Researcher: The target is Coenzyme PQQ synthesis protein D from Nitrososphaerota, possibly one domain of it. We start from a 73-residue minibinder.
Target sequence: MRLFRRRRPQLPTVSLEEALKMIPVKNPNTESTTTASGEMSVRLRMPRPRGVLQRLLPVPEFRTFILDKVGGFVWENIDGERNVREIANLLVRSFKMTREEAEISLLRYLQMLSTRGLIYLRVEMNREEDQRLNQRG
Starting binder sequence: QDSFSYYTREELELFYRVVSEAYAIYRAEGRGGPEFFREVAINLKEAKKALEEGDLKKAEDLILEADYLFEEQ

The predicted pose of the binder on its target:
């Protein structure tokens, strides 16, 4: 997948430890399929113009992104429960990557996905607070 | 989760120009009522400000709302 540059990507301003605790969550407006070559096709449903824009411009209903095998593996393991560190651990076990390579490459990749609207990143404190709320009964 | 803009700045600038041109044509031809013209003009004015400020989500919302108003005409 080519690096997307519609918004200038930036390194996280938080510490590595804080970034590794974040939890990626898929945008519910995404759909994904695996291609015959083992790549993953992810498409994002665009908000549909309903007036003159729809009539005058070829506005796409979907925007499609092709993820390679490593990127597709990451995508399949984004479940709204695993934090970045847990996904990095899966990368180390599943591919010949050092821990440092997995952590840095994963964070940059997730930031790229977030910039494109394919995911968002949730702070771990919200996860702990959610668990407390869910346990009230 | 909709805290980002789906369209890029370049796409939103194009959308702004197309909707603005359609508005000018409709206004010159008298196609619409005073409320329609007022609402589109307000949304476009605020969208231009949002684009200048780099608030792409706000610009997107305003441009798509202005565009939607044309469906009723």
């Amino acid at each position: 997948m080519r690096l997307f540059r519609r918004r200038r990507p930036q390194l996280p301003t938080v510490s590595l430890e804080e970034a590794l605790k974040m939890i990626p969550v898929k945008n519910p407006n995404t759909e994904s399929t695996t291609t015959a070559s083992g790549e993953m096709s992810v498409r994002l449903r665009m908000p549909r113009p309903r007036g003159v824009l729809q009539r005058l411009l070829p506005v796409p209903e979907f925007r499609t992104f092709i993820l390679d095998k490593v990127g597709g593996f990451v995508w399949e393991n984004i479940d709204g429960e695993r934090n970045v560190r847990e996904i990095a651990n899966l990368l180390v076990r599943s591919f010949k990557m050092t821990r440092e390579e997995a952590e840095i490459s994963l964070l940059r990749y997730l930031q790229m996905l977030s910039t494109r609207g394919l995911i968002y990143l949730r702070v771990e404190m919200n996860r702990e607070e959610d668990q407390r709320l869910n346990q009230r009964g | 989760q909709d805290s980002f803009s789906y369209y890029t700045r370049e796409e939103l600038e194009l959308f702004y120009r197309v909707v603005s041109e359609a508005y000018a044509i409709y206004r010159a031809e008298g196609r619409g009522g005073p409320e329609f013209f007022r609402e589109v003009a307000i949304n476009l004015k605020e969208a231009k400000k949002a684009l200048e400020e780099g608030d792409l989500k706000k610009a997107e919302d305003l441009i798509l709302e202005a565009d939607y108003l044309f469906e009723e005409q």
What does the site look like?

Modeller: The binder covers a mixed surface on the target. One part is greasy: Leu53, Leu56 and Leu57 on a helix, with Val59 beyond it. Another is a strand-and-loop edge with Val25, Asn27, Asn29, Met46, Pro47 and Tyr120. Basic residues, including Lys26, Arg50, Arg55 and Arg63, lie among them. The binder meets this with its N-terminal loop, helix 1 and helix 3. Everything here is computed, not measured: each effect comes from comparing how a structure prediction model scores the interfaces.

Researcher: Take helix 1 first, with E11Q + F15L. What happens?

Modeller: This variant ranks far worse, so the starting design stays the current lead. Glu11 forms a salt bridge with the target's Arg63, and Phe15 sits against Leu53, Leu57 and Val59. With both changed, the model finds no docking it trusts. Gln11 has no charge to offer Arg63, a likely part of the loss, but the two substitutions are not separated.

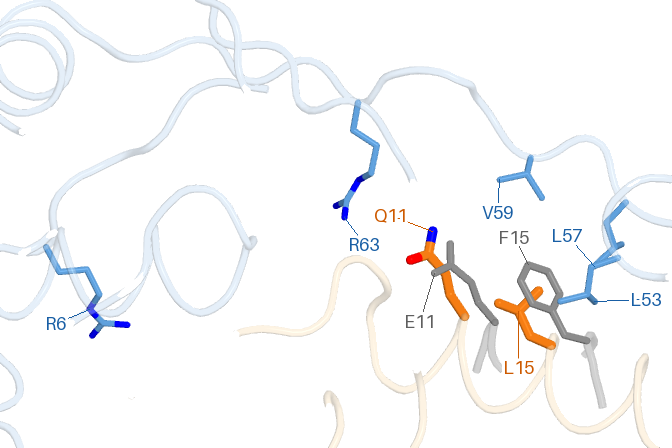
Close-up of E11Q and F15L with the target's Arg6, Leu53, Leu57, Val59 and Arg63; old side chains are gray, new ones orange and target residues blue. Throughout, dashed lines are the polar contacts of just the one model drawn; only those that persist from model to model count as bonds in the text.

Researcher: And Y7E + E11M, one in the loop and one in helix 1?

Modeller: It is strongly disfavored by the calculation, and the lead is unchanged. Tyr7 lies against the target's Met46, Pro47 and Val59, and its side chain hydrogen-bonds to the backbone of Pro47. Glu11 again supplies the salt bridge to Arg63. No reliable placement remains for the variant. Plausibly, a charged Glu7 suits those nonpolar neighbors poorly, while Met11 cannot pair with Arg63.

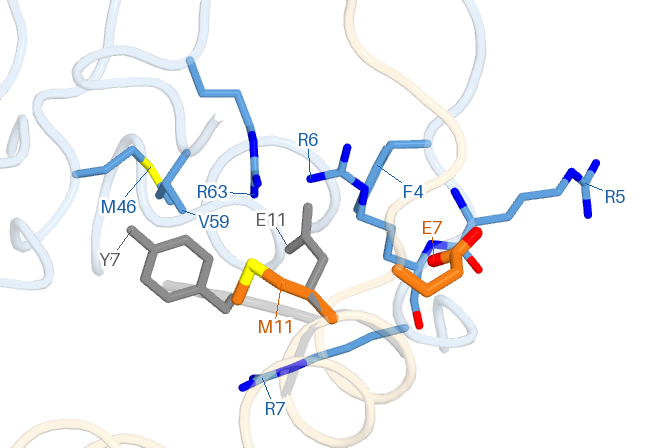
Y7E and E11M, with the variant laid onto the earlier design's pose, near the target's Phe4, Arg5, Arg6, Arg7, Met46, Val59 and Arg63.

Researcher: What about V18I + E72Q, in helices 1 and 3?

Modeller: This one ranks better and becomes the current lead, carrying both substitutions. Val18 touches the target's Leu53, Leu56 and Leu57; Ile18 keeps Leu53 and Leu57. Position 72 has no steady contact before or after. Elsewhere, Phe4 shifts from Gly117 to Lys26, Asn27 and Pro28, while Leu14 loses Leu57 and Tyr6 loses a backbone hydrogen bond to Arg63. Ile is a larger nonpolar side chain in a leucine-rich spot, which may help, but the contacts do not settle the cause.

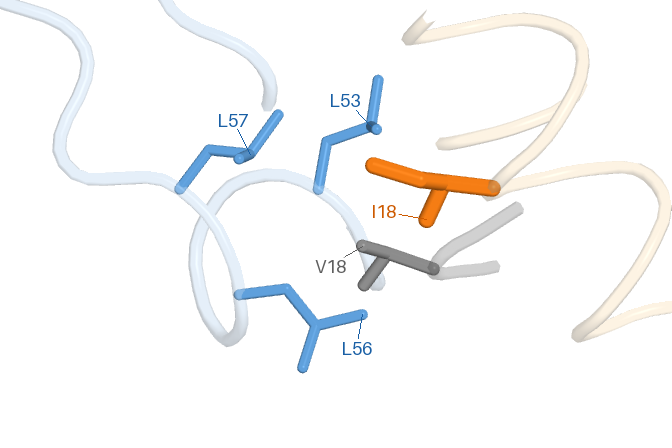
Close-up of V18I with the target's Leu53, Leu56 and Leu57.

Researcher: Next, Y6T + L14R, in the loop and helix 1?

Modeller: It is expected to be a weaker binder and is not kept. In the lead, Tyr6 hydrogen-bonds to the target's Asn27 and Asn29 and rests on Asn27, Leu44, Met46 and Pro47. Thr6 keeps the Asn27 bond and the last three neighbors, but loses Asn29. Arg14 only grazes Leu57, where Leu14 had no steady contact. The smaller Thr side chain probably reaches less of the site.

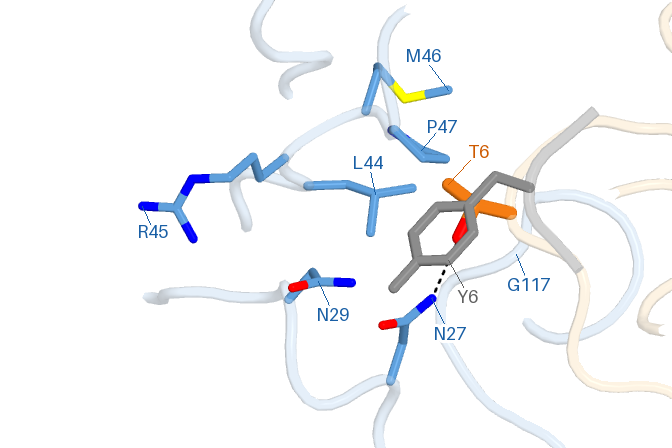
Close-up of Y6T with the target's Asn27, Asn29, Leu44, Arg45, Met46, Pro47 and Gly117.

Researcher: Four at once: E11D + A22I + E60V + E71N?

Modeller: The set ranks worse, and the lead stands. Asp11 preserves the salt bridge to Arg63. Ile22 keeps Ala22's contact with Val52 and adds Leu56. Val60 gives up a slight touch on Pro47. In helix 3, Glu71 contacts Gly51 and forms a salt bridge with the target's Arg55; Asn71 instead hydrogen-bonds to the backbone of Arg50. Losing a charge pair at 71 is a reasonable suspect, though not an isolated one.

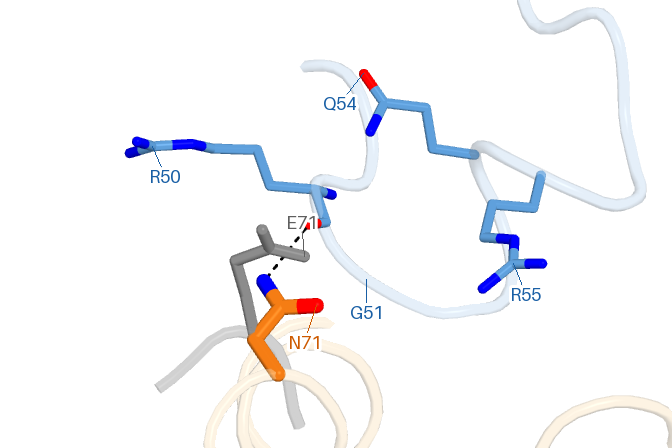
Close-up of E71N with the target's Arg50, Gly51, Gln54 and Arg55.

Researcher: F4Q + Y68F, in the loop and helix 3?

Modeller: The calculation disfavors it heavily, so it is dropped. Phe4 lies among the target's Lys26, Asn27, Pro28, Ile119 and Tyr120; Gln4 holds none of them steadily. Tyr6 also loses its bond and contact with Asn27. Phe68 still covers Arg50, as Tyr68 did. The lost contacts point toward position 4, where polar Gln likely makes a poor stand-in for an aromatic ring.

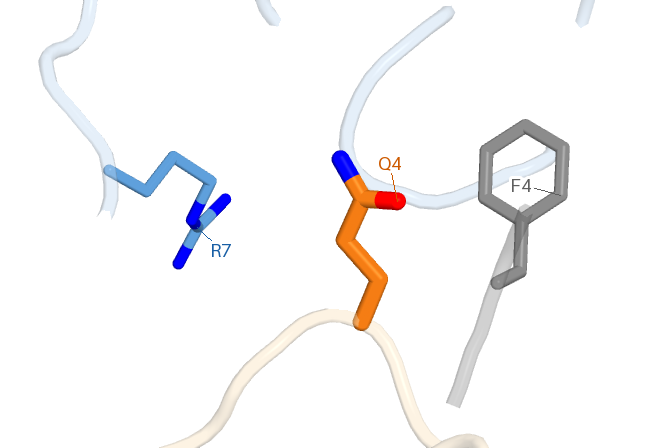
F4Q, with the old binder laid onto the new pose, near the target's Arg7.

Researcher: F70E + E71M, side by side in helix 3?

Modeller: Worse again, by a plain margin, and the lead holds. Phe70 rests on the target's Val52, which Glu70 scarcely reaches. Met71 still touches Gly51 and Arg55, but Glu71's salt bridge to Arg55 is gone. The pair puts a charge beside a nonpolar residue and removes one beside a basic residue, a likely mismatch on both counts.

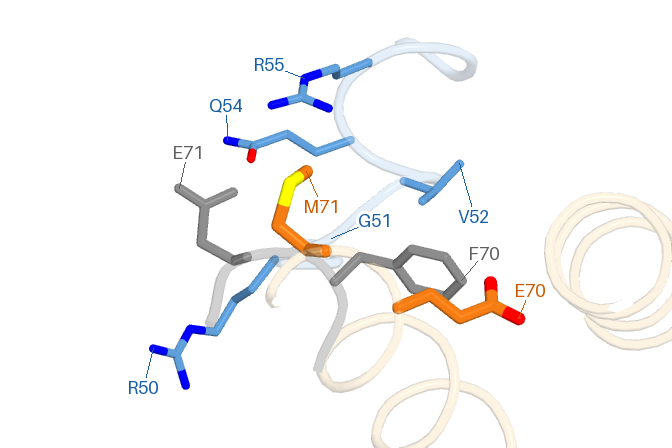
Close-up of F70E and E71M with the target's Arg50, Gly51, Val52, Gln54 and Arg55.

Researcher: Q1K + D2I + Y6E + E11D, mostly in the N-terminal loop?

Modeller: This variant is favored by the calculation, and all four substitutions join the current lead. Ile2 now meets the target's Val25 and Tyr120, where Asp2 had no steady contact. Glu6 keeps the hydrogen bonds to Asn27 and Asn29 and the contacts with Leu44, Met46 and Pro47, giving up only its packing against Asn27. Asp11 retains the Arg63 salt bridge, and position 1 stays without steady contact. The new nonpolar contacts of Ile2 may contribute, but no single change can claim the gain.

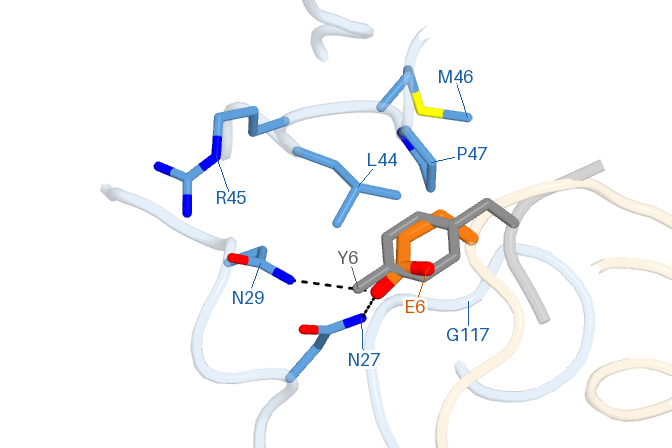
Close-up of Y6E with the target's Asn27, Asn29, Leu44, Arg45, Met46, Pro47 and Gly117.

Researcher: Now E6W + G54Q?

Modeller: It ranks far worse, and the lead is kept. Glu6 has its hydrogen bonds to the target's Asn27 and Asn29; Gly54, in a binder loop, touches nothing steadily. The variant yields no dependable pose. Trp6 is bulky and mostly nonpolar, so it may replace Glu6's polar role badly, though G54Q could also be at fault.

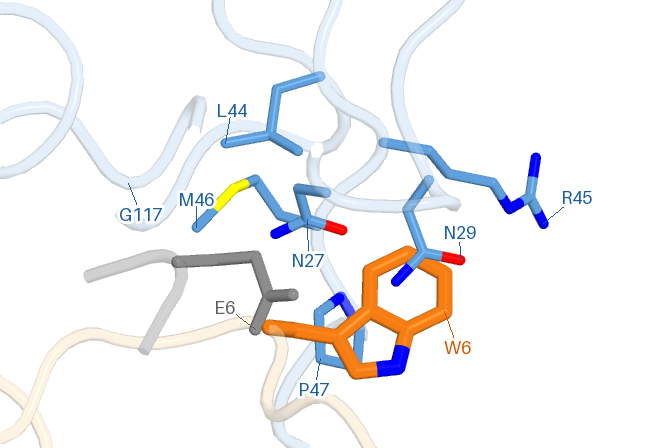
Close-up of E6W with the target's Asn27, Asn29, Leu44, Arg45, Met46, Pro47 and Gly117.

Researcher: I2L + F4M + L14M + Y68W?

Modeller: A much weaker binder is expected, so nothing changes in the lead. Leu2 keeps Tyr120 but loses Val25. Met4 keeps Asn27 and Tyr120 but loses Lys26, Pro28 and Ile119. Met14 still only brushes Leu57, and Trp68 still covers Arg50. The losses gather in the loop, where Met4 lacks the aromatic ring of Phe4.

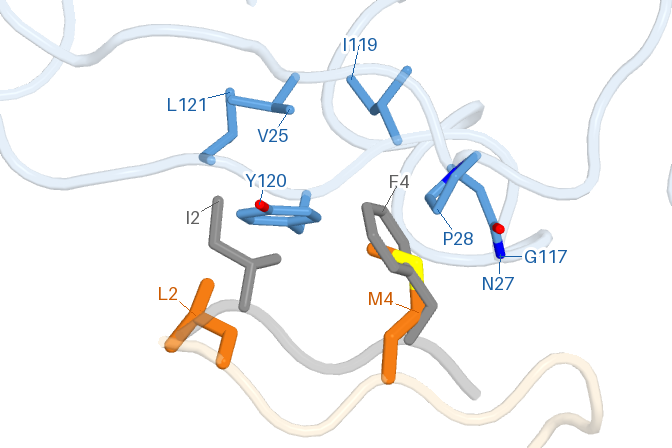
Close-up of I2L and F4M with the target's Val25, Asn27, Pro28, Gly117, Ile119, Tyr120 and Leu121.

Researcher: E6Y + I63V + D67T + E71W, which returns Tyr to position 6?

Modeller: The ranking falls far, and the lead remains. Beyond Glu6's bonds to the two asparagines, Asp67's side chain hydrogen-bonds to the target backbone at Arg50, Gly51, Val52 and Leu53, and Glu71 pairs with Arg55. Ile63 makes only slight contact with Leu53. The model cannot place this variant confidently. Removing three acids near a partly basic surface may hurt, but the blame cannot be divided.

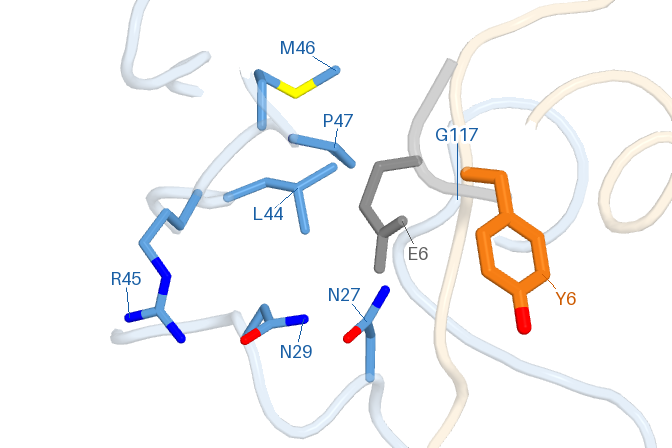
E6Y, with the variant laid onto the earlier design's pose, near the target's Asn27, Asn29, Leu44, Arg45, Met46, Pro47 and Gly117.

Researcher: E60S + Y68Q, both in helix 3?

Modeller: The variant ranks better, and both substitutions carry forward into a new current lead. Glu60 made a marginal contact with the target's Pro47, which Ser60 lacks. Gln68 rests on Arg50 just as Tyr68 did. These contacts do not explain the improvement.

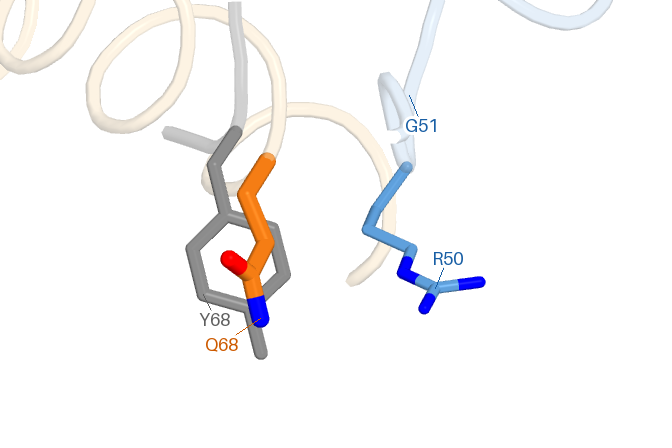
Close-up of Y68Q with the target's Arg50 and Gly51.

Researcher: F4T + E6K + F15L + D67F?

Modeller: Strongly disfavored; the lead is untouched. Phe4 now also reaches Val25, Glu6 binds the asparagines, Phe15 covers Leu53 and Leu57, and Asp67 holds the target's helix-start backbone. All four are replaced, and no credible docking survives. Phe67 cannot make Asp67's side-chain hydrogen bonds, one probable cost among several.

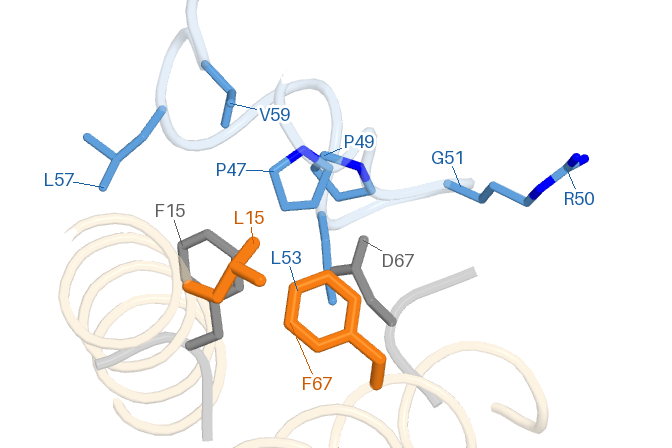
Close-up of F15L and D67F with the target's Pro47, Pro49, Arg50, Gly51, Leu53, Leu57 and Val59.

Researcher: Y7V + D11Q?

Modeller: This also ranks far worse and is set aside. Tyr7 touches Met46, Pro47 and Val59 and hydrogen-bonds to Pro47's backbone; Asp11 pairs with Arg63. The predicted complex loses its definition. Val7 is nonpolar but has no group for that hydrogen bond, and Gln11 has no charge, so either could contribute.

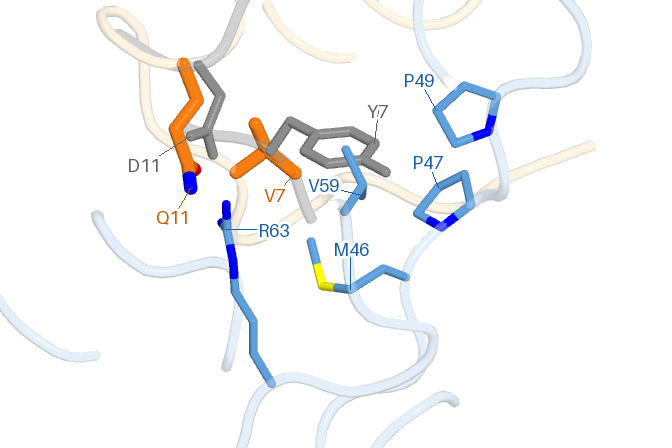
Y7V and D11Q, with the variant laid onto the earlier design's pose, near the target's Met46, Pro47, Pro49, Val59 and Arg63.

Researcher: S3W + D11Q + F15T + F70M?

Modeller: It is expected to be a far weaker binder, and the lead stays. Ser3 only skims the target's Tyr120, but Asp11 pairs with Arg63, Phe15 covers Leu53 and Leu57, and Phe70 meets Val52. The model gives no trustworthy arrangement. Small, polar Thr15 probably covers the leucines poorly, alongside the lost charge at 11.

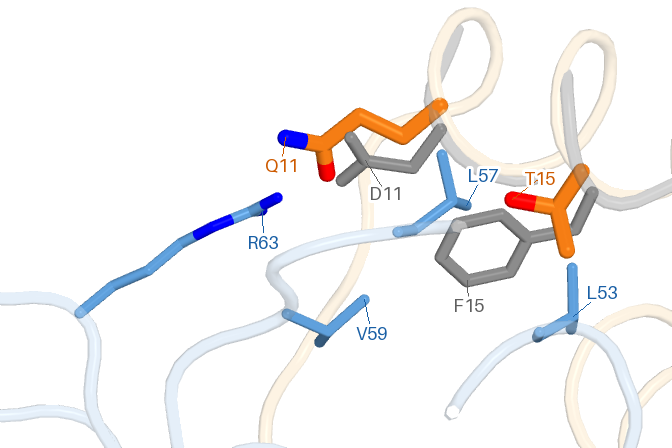
D11Q and F15T, with the variant laid onto the earlier design's pose, near the target's Leu53, Leu57, Val59 and Arg63.

Researcher: S3K + E6K, both in the loop?

Modeller: The drop is large, and the lead is retained. Ser3 contributes little, whereas Glu6 bonds to Asn27 and Asn29 and touches Leu44, Met46 and Pro47. No firm pose is predicted. Lys6 reverses the charge near a target surface that includes Lys26 and Arg63, so repulsion is a fair guess, with S3K not ruled out.

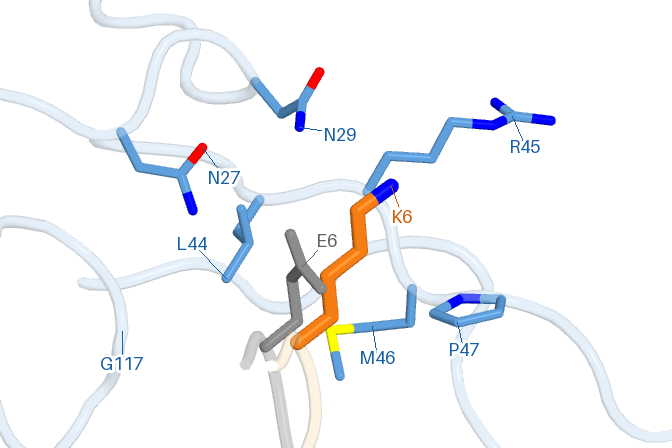
Close-up of E6K with the target's Asn27, Asn29, Leu44, Arg45, Met46, Pro47 and Gly117.

Researcher: And F15Y + L64Y, in helices 1 and 3?

Modeller: It ranks far worse, leaving the lead in place. Phe15 lies on the target's Leu53 and Leu57, and Leu64 on Pro49. The variant's pose is too uncertain to read. Both substitutions add a hydroxyl at a nonpolar contact, which may be unwelcome, but they are not tested apart.

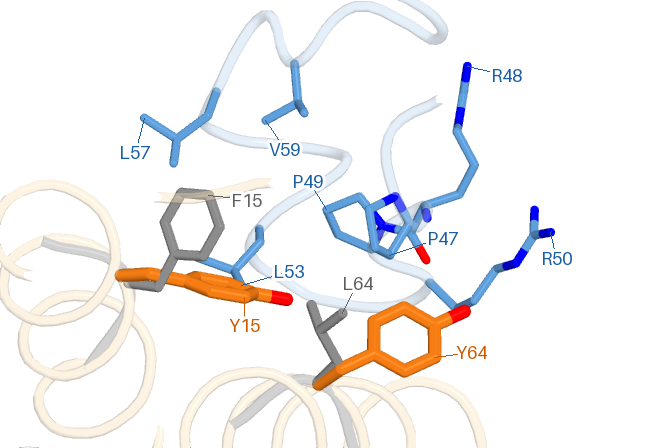
F15Y and L64Y, with the variant laid onto the earlier design's pose, near the target's Pro47, Arg48, Pro49, Arg50, Leu53, Leu57 and Val59.

Researcher: Which design finishes as the best?

Modeller: The one carrying Q1K + D2I + Y6E + E11D + V18I + E60S + Y68Q + E72Q. It ranks far better than the start, with a confidently predicted interface.
Final binder sequence: KISFSEYTREDLELFYRIVSEAYAIYRAEGRGGPEFFREVAINLKEAKKALEEGDLKKASDLILEADQLFEQQ

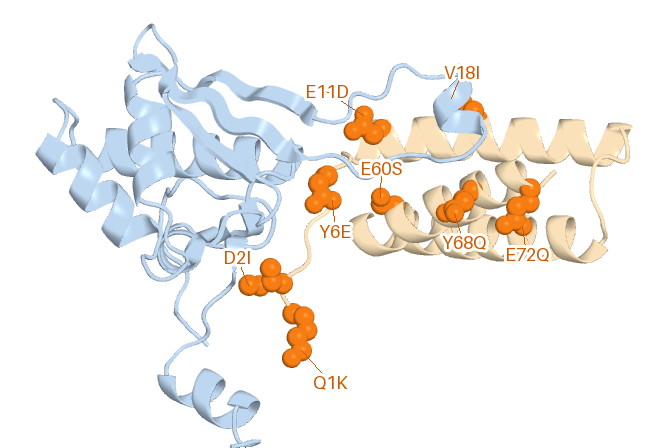
The whole final complex, with the target pale blue, the binder pale orange and the side chains that differ from the start shown as orange spheres.

Researcher: So what does this target want from a binder?

Modeller: The predictions favor an aromatic anchor in the loop: Phe4 fits among Val25, Lys26, Pro28, Ile119 and Tyr120, and Gln, Met and Thr all appear in variants that fall far. Beside it, Ile2 adds nonpolar contact. Position 6 favors Glu, which bonds to Asn27 and Asn29; Lys and Trp are best avoided, and Tyr works in the start but not when restored later among other changes. Tyr7 should stay, since both Glu and Val accompany large losses.

In helix 1, position 11 needs an acid for Arg63: Glu and Asp both keep the salt bridge, while every variant with Gln or Met there does badly. Phe15 should cover Leu53 and Leu57, as Leu, Thr and Tyr all come with steep drops. Ile18 suits the same patch.

In helix 3, keep Asp67 for the backbone from Arg50 to Leu53, Phe70 for Val52 and Leu64 for Pro49. An acid at 71 looks useful near Arg55, and position 68 tolerates Gln. Above all, avoid removing the acids that face arginine or putting polar groups against the leucines. Most of these substitutions were tested in company, so each lesson is a lead rather than a proof, and whether any design truly binds remains unknown.